Interviewer: The target is a SUKH-4 family immunity protein from Actinomadura.

Target sequence: MPRPNRPDNGRTTYSAATYPGDGRSMSNPPARLTAEAVDEVFPRGVVRPPAGAIPPGIKHRPTREFINGVGLPGEIRGRAAVIHEPADGGWQPLPDLWEEIREHDWTWTMPEHPEDWFYIGNIFGLGLLVIDGESGQVRFIPESEAGLFLLHKSVESLAYYMYAIERDGQKYSEAYAASIDKDPNDPRDKEGVFMEGGRALSAELYAFDPTPFVNDADEPWEDNGEGPWAWMIREISEGAWAE

Starting minibinder sequence: MEEIFRAIVDRAVELAGSNRPFFAELREYLRENPEFRESFKAFLKENRRDYIRAHRGDERVAAYRLVFRQVR

Structure prediction before any mutation:
Amino acid sequence: MPRPNRPDNGRTTYSAATYPGDGRSMSNPPARLTAEAVDEVFPRGVVRPPAGAIPPGIKHRPTREFINGVGLPGEIRGRAAVIHEPADGGWQPLPDLWEEIREHDWTWTMPEHPEDWFYIGNIFGLGLLVIDGESGQVRFIPESEAGLFLLHKSVESLAYYMYAIERDGQKYSEAYAASIDKDPNDPRDKEGVFMEGGRALSAELYAFDPTPFVNDADEPWEDNGEGPWAWMIREISEGAWAE
Amino acid sequence: MEEIFRAIVDRAVELAGSNRPFFAELREYLRENPEFRESFKAFLKENRRDYIRAHRGDERVAAYRLVFRQVR
């Protein structure tokens, strides 16, 4: 199994980046993500390796401290996105990843010092997640393999996105939407609940780190500039991840 | 259209980590057949919610996303 999916980049007529938060969203996002917050949402599923298990090519000290301290959610929404454990060979240097799949017409150019870049997980059907060990930025290889695009400014931003999406699962759940639909004092129907769930997440996530929603005009995210989180939030808004 | 969709998704699942050549062929077919492409895209958009909900936690969600990516 465990890493079968290929990167992909969805398309929309507009992205979640057109929904800038008001900075004071309906949730009170933490100023920074804590290990306690992550453990509460992911009680058995945090990737938090000891310092010695983090590849030495990840030289960026704040990144190493975050991974070893706060940790990374191991998965969200039943494998919609997954972070691997490094101990099982799950964090591969970028050149090793390329050697495994180069027969698949991978045509973009490796960064300088690709041995310090690590494939750590994926967003199923949309693409691969890579840490730049020098800067601590998280890059994304979409399924089209068109490039190695900046997705998150830090591993904390990645963790926060995964945390917030999983934390809010009840707010875009089928049971909650049905209860609101039946409430004579609430004007929303089920679709309205799902749309508000997506809007609230988009606003909170954008306020925390707008990077995943911002298209670089000089190096756009594939056609139309939609990134993987914008794609997933659209699915949430449509009720696709309602349990 | 549903039979075609199921065949494509089932094939993507069967091929798993080796499905890039299959998707390259699918992209070429879609490029050469724009009326089918638009109809297929409309079908995929209309059915996305129900398919993801029916298959949460299953590799079919990943396959579905990959198929939809080809029609964008």

Designer: Every structure and binding outcome here is a computed prediction, not a measurement.

Interviewer: Is the binder swap Arg49Tyr likely to make it stickier toward the target?

Designer: No, it's predicted to be less sticky. An aromatic ring replaces a positive charge in helix 3, but neither version has a reliable placement on the target, so contacts can't explain why.

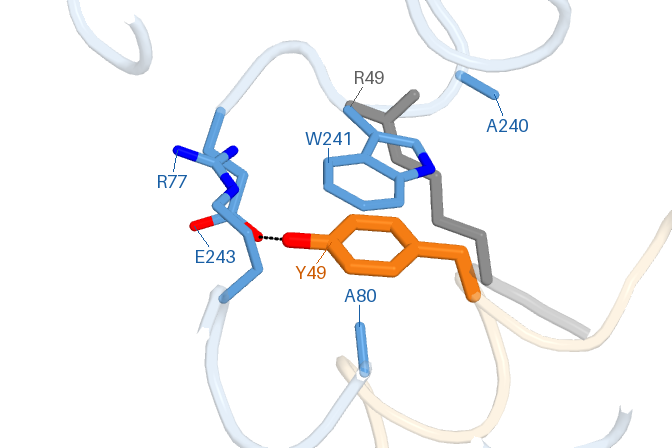
Arg49Tyr near target Arg77, Ala240 and Trp241, with the old binder laid onto the new pose, the old side chain gray, the new one orange and target residues blue. Dashes in these pictures mark polar contacts in a single prediction; the text goes by what most predictions agree on, which may be fewer bonds.

Interviewer: Is the Arg56Lys candidate a stronger binder?

Designer: No, it's modelled as weaker, so the starting design stays. This binder loop position keeps its positive charge, but the pose remains too uncertain to interpret.

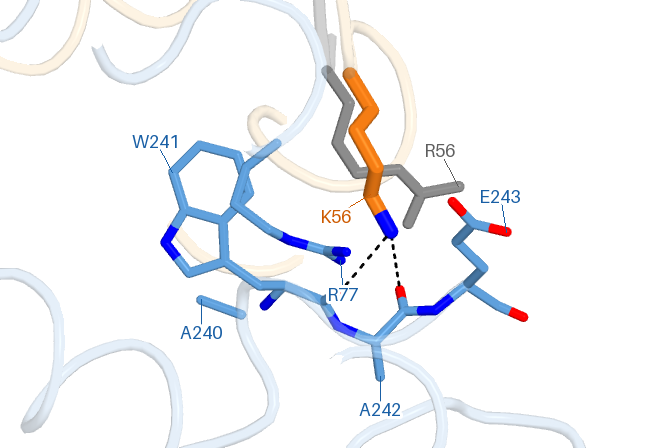
Arg56Lys beside target Arg77, Ala240, Trp241, Ala242 and Glu243.

Interviewer: Does Phe68Glu improve complementarity at the interface?

Designer: Yes, predicted binding improves greatly, making this the best design so far. The binder now has a credible pose, with Glu68 in helix 4 lying against target Trp231. It also sits near target Glu235, a like charge that should repel it, so its contacts don't readily explain the gain.

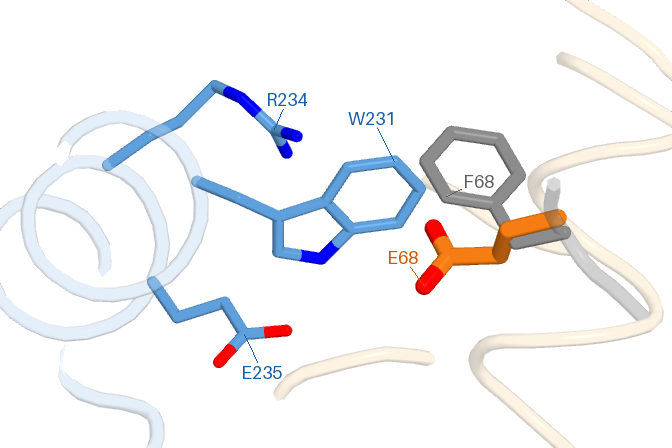
Phe68Glu with target Trp231, Arg234 and Glu235.

Interviewer: Is the Val61Ala version better than the best design so far?

Designer: No, it's predicted to be a far poorer binder. Val61 in helix 4 rests against target Trp241, while alanine makes no lasting contact. Binder Ile52 also loses target Glu235 and Trp241, although binder Arg53 and Arg56 gain hydrogen bonds to the target backbone. Nonpolar cover for that tryptophan seems to matter.

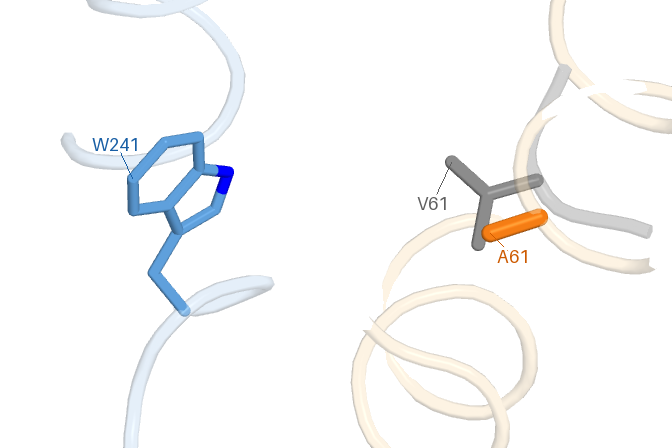
Val61Ala beside target Trp241.

Interviewer: Is Arg20Trp/Arg65Phe likely to make the binder stickier?

Designer: No, it's expected to be much less sticky. Binder Arg20 in helix 2 forms a salt bridge with target Glu145. Binder Arg65 in helix 4 pairs with target Glu235, hydrogen-bonds to the Phe124 backbone and touches Gly125 and Leu126. The aromatic pair leaves no dependable pose. Losing the charges is a plausible cause, but neither swap can be singled out.

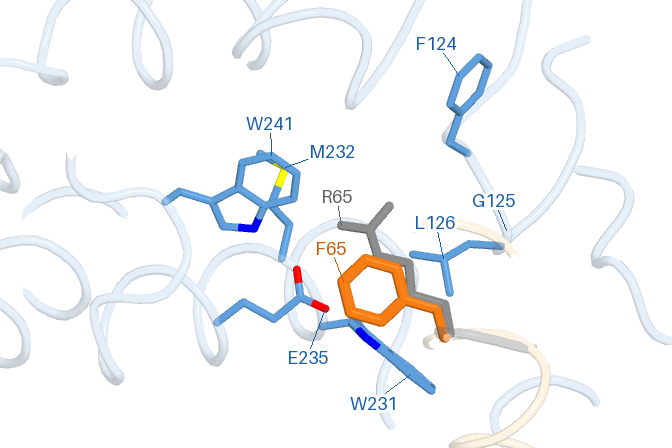
Arg65Phe, with the candidate laid onto the earlier design's pose, near target Phe124, Gly125, Leu126 and Glu235.

Interviewer: Does Ala62Trp give a stronger binder?

Designer: No, a far weaker one in the prediction. Ala62 in helix 4 sits against target Phe124. Tryptophan keeps that contact and reaches target Gly125, but binder Arg20 loses its salt bridge to target Glu145. The bulk may disturb how the binder sits.

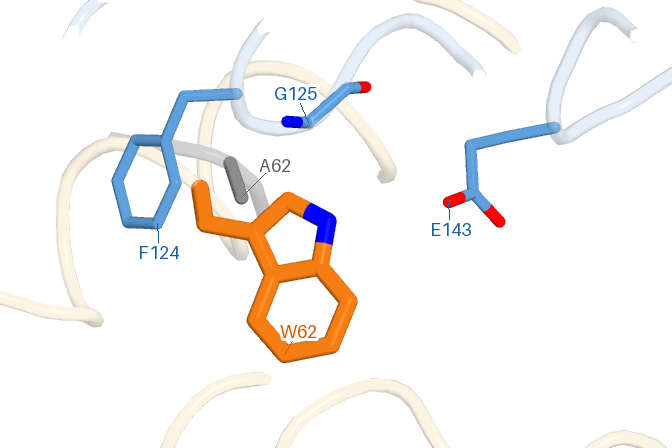
Ala62Trp with target Phe124, Gly125 and Glu143.

Interviewer: Does Arg69Tyr improve the fit to the target?

Designer: Yes, modelled binding improves, and the swap is carried forward. Arg69 in helix 4 pairs with target Glu222 and leans on Trp231. Tyrosine gives up the salt bridge but keeps Trp231, lies against target Glu143 and Ser144, and hydrogen-bonds to that serine. A broad ring with a polar tip seems to suit this partly aromatic, partly polar patch.

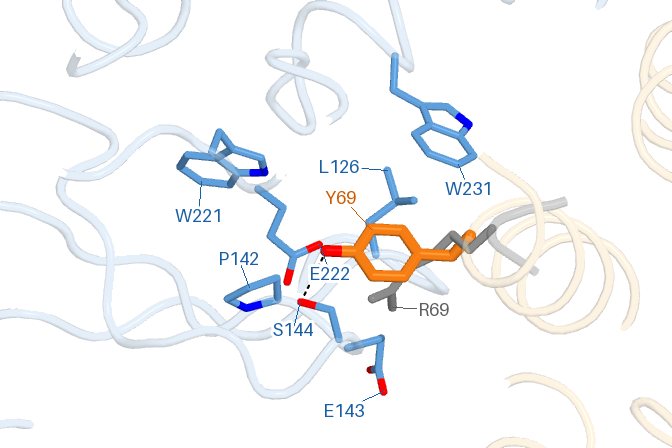
Arg69Tyr among target Glu143, Ser144, Glu222 and Trp231.

Interviewer: Does the Ala62Leu version beat the best design so far?

Designer: No, it's computed to be a much poorer binder. Leucine touches target Phe124 just as alanine does, and binder Arg48 gains contact with target Glu235. Those contacts don't explain the drop, though it fits the idea that binder position 62 has little room.

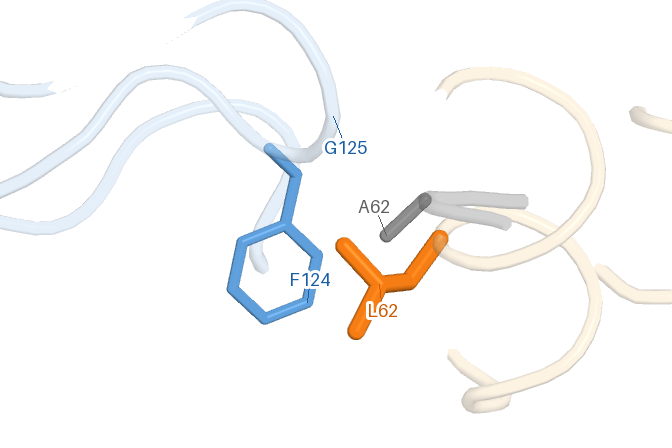
Ala62Leu next to target Phe124 and Gly125.

Interviewer: Is Phe23Leu/Leu66Gln likely to make the binder stickier?

Designer: Yes, it's predicted to be stickier, and both swaps are kept. In helix 4, Gln66 retains leucine's contacts with target Gly125 and Glu143, and its amide adds a hydrogen bond to that glutamate. In helix 2, Leu23 grazes Glu143, where phenylalanine has no steady contact. Binder Arg20 also gains a hydrogen bond to the Glu143 backbone and settles against target Glu145. Better polar matching may help, but the credit belongs to the pair.

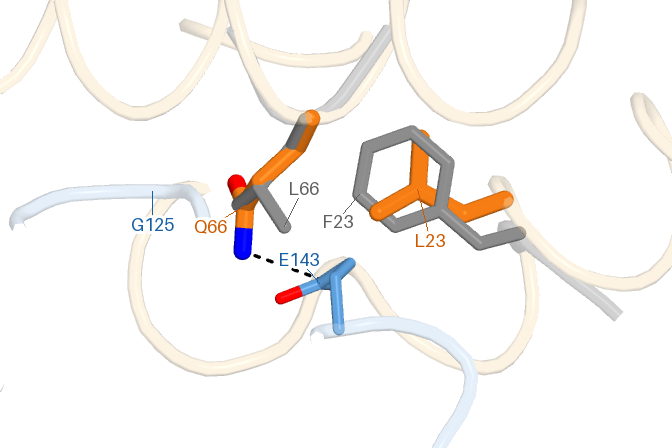
Phe23Leu/Leu66Gln with target Gly125 and Glu143.

Interviewer: Is the Ala62Tyr candidate a stronger binder?

Designer: No, it's modelled as weaker. Tyrosine keeps alanine's contact with target Phe124 and hydrogen-bonds to the target's Arg79 backbone, while binder Arg72 picks up target Trp231. Tryptophan, leucine and tyrosine all fare worse than alanine, suggesting that small size matters more here than added contacts.

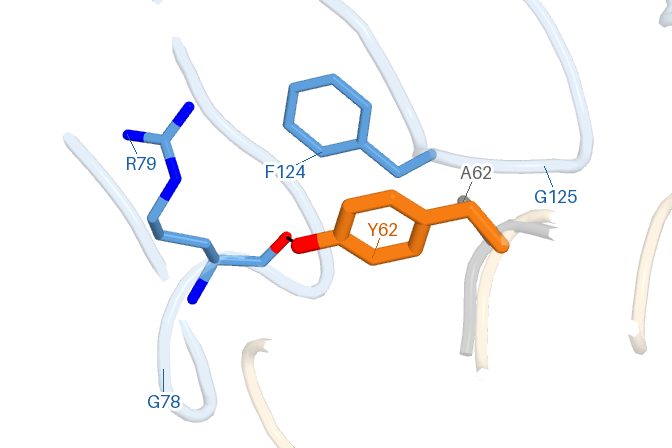
Ala62Tyr near target Gly78, Arg79, Phe124 and Gly125.

Interviewer: Does Arg48Leu improve complementarity?

Designer: No, predicted binding worsens sharply. Arg48 in helix 3 forms a salt bridge with target Glu238, despite the like charge of target Arg234 nearby. Leucine instead touches target Glu235 and Ala240, while binder Ile52 loses Glu235 and binder Arg53 loses Ala240. The salt bridge and neighboring packing appear to outweigh any relief from repulsion.

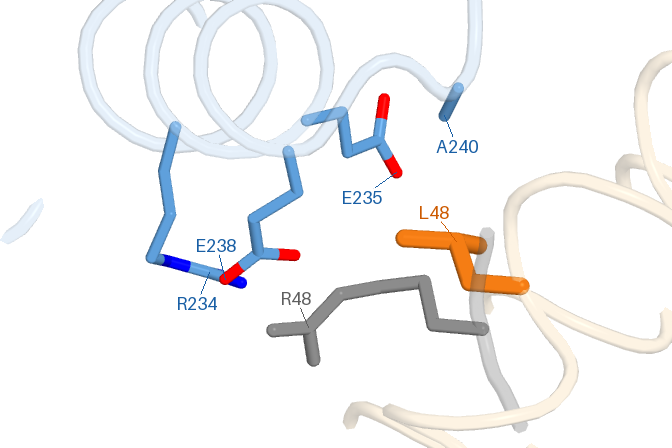
Arg48Leu with target Arg234, Glu235, Glu238 and Ala240.

Interviewer: Is the Arg53Glu/Tyr69Phe version better than the best design so far?

Designer: No, it's expected to bind far more poorly, and its placement becomes uncertain. Binder Arg53 in helix 3 pairs with target Glu174, hydrogen-bonds to the Gly239 backbone and touches Ala240, so glutamate would put acid beside acid. Phenylalanine removes the hydroxyl from the binder ring that meets target Glu143, Ser144 and Trp231. Either change could contribute.

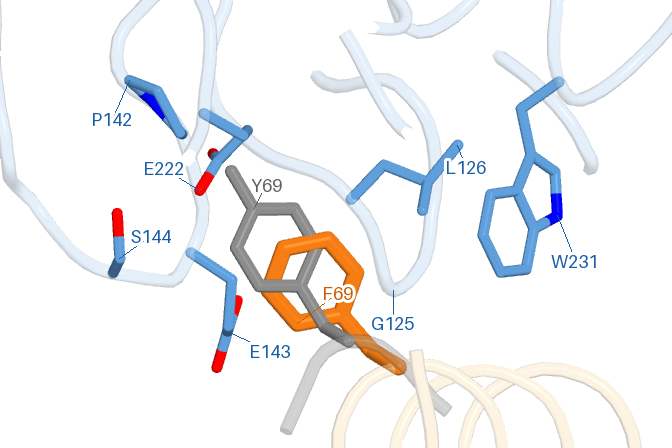
Tyr69Phe among target Glu143, Ser144, Glu222 and Trp231.

Interviewer: Is Asp58Leu likely to make the binder stickier?

Designer: No, it's computed to be far less sticky. In this binder loop, both side chains only brush target Phe124. However, neighboring Gly57 loses its backbone hydrogen bond with target Gly78, and binder Arg56 approaches the like charge of target Arg77, though it also gains a bond to the Trp241 backbone. Aspartate may help by holding the loop in shape.

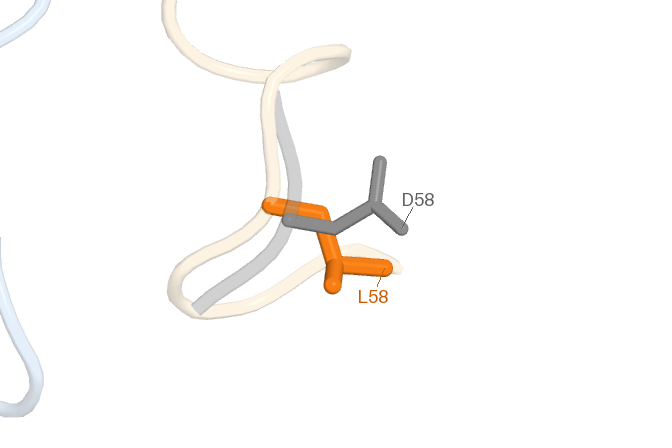
Asp58Leu, with no target residue near enough to be drawn.

Interviewer: Is the Arg49Tyr/Arg56Ile candidate a stronger binder?

Designer: No, it's predicted to be much weaker, with no trustworthy pose. Binder Arg49 pairs with target Glu191, hydrogen-bonds to the Glu238 backbone and lies over Gly239 and Ala240. Binder Arg56 hydrogen-bonds to the backbone of target Ala240 and Ala242 and rests against Trp241 and Glu243. Tyrosine lacks the charge and isoleucine's side chain can't donate hydrogen bonds, so together they probably loosen the hold on the target's tail.

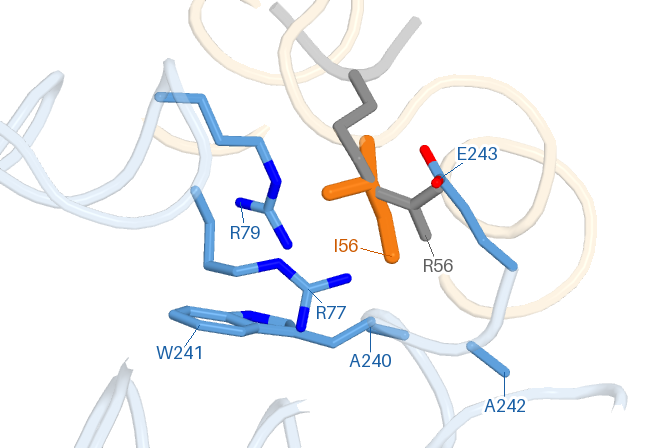
Arg56Ile beside target Ala240, Trp241, Ala242 and Glu243.

Interviewer: Does Leu23Gly improve the fit at the interface?

Designer: No, modelled binding worsens greatly. Glycine loses only a glancing touch on target Glu143, but binder Arg20 loses its bond to that residue's backbone, along with its salt bridge and packing with target Glu145. Contacts gained by binder Arg65, Tyr69 and Arg72 don't compensate. Glycine tends to destabilize helices, so it may unsettle helix 2, which carries Arg20.

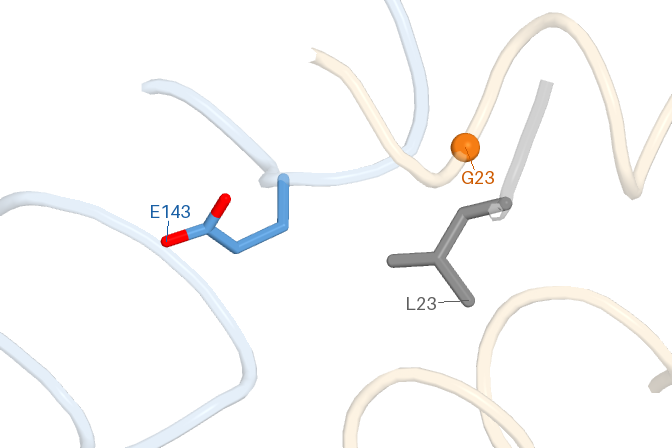
Leu23Gly near target Glu143.

Interviewer: Does the Arg65Leu version outdo the best design so far?

Designer: No, it's predicted to be a far poorer binder. Binder Arg65 now hydrogen-bonds to the backbone of target Ala80 and Phe124 and pairs with Glu235. Leucine touches target Phe124, Gly125 and Trp241 but can't make those polar links. Binder Arg20 also loses some contacts, and binder Arg49 loses its salt bridge to target Glu191. This site seems to need a charged hydrogen-bond donor.

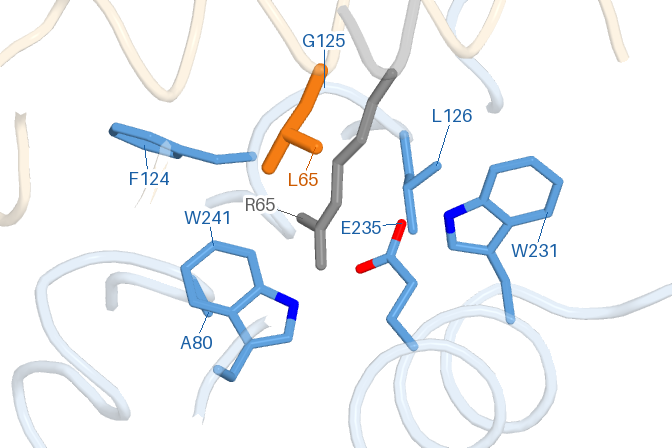
Arg65Leu among target Ala80, Phe124, Gly125, Glu235 and Trp241.

Interviewer: Is Ile52Met/Tyr69Glu likely to make the binder stickier?

Designer: No, it's expected to be much less sticky, and it can't be placed reliably. Binder Ile52 in helix 3 nestles against target Glu235, Ala240 and Trp241, where flexible methionine may fit less snugly. Glutamate at binder position 69 removes the ring beside target Trp231 and would bring negative charge near target Glu143 and Glu222. The two effects can't be separated.

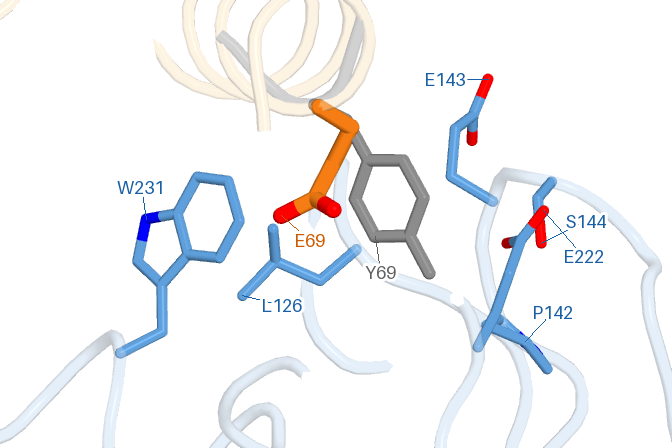
Tyr69Glu, with the candidate laid onto the earlier design's pose, near target Glu143, Ser144, Glu222 and Trp231.

Interviewer: Which design is best overall?

Designer: The one carrying Phe23Leu/Leu66Gln/Phe68Glu/Arg69Tyr. It's predicted to bind far better than the start, with a confidently modelled interface.

Final sequence: MEEIFRAIVDRAVELAGSNRPFLAELREYLRENPEFRESFKAFLKENRRDYIRAHRGDERVAAYRQVEYQVR

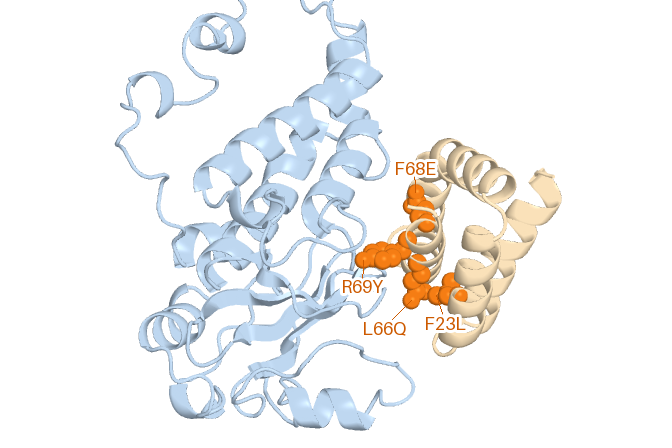
The whole final complex, with the target pale blue, the binder pale orange and side chains that differ from the start as orange spheres.

Interviewer: What does this target want from a binder?

Designer: The predictions favor arginines facing its glutamates and exposed backbone. Binder Arg20 pairs with target Glu143 and Glu145, while binder Arg48, Arg49, Arg53, Arg65 and Arg72 pair with target Glu238, Glu191, Glu174, Glu235 and Glu222, respectively. Binder Arg56 holds the backbone of the target's tail, and binder Gly57 and Arg65 bond to its loop backbones.

They also favor closely fitted side chains around the target's aromatics: branched, nonpolar Ile52 and Val61 against target Trp241, small Ala62 against target Phe124, and Glu68 and Tyr69 against target Trp231. Those last two show that positive charge isn't needed everywhere. Near target Glu143, binder Gln66 and Leu23 are favored together.

On the binder, the predictions argue against enlarging Ala62, shrinking Val61, or trading interface arginines such as Arg48 and Arg65 for leucine. They also disfavor glycine at 23 and leucine at 58, positions that hardly meet the target but seem to support neighbors that do.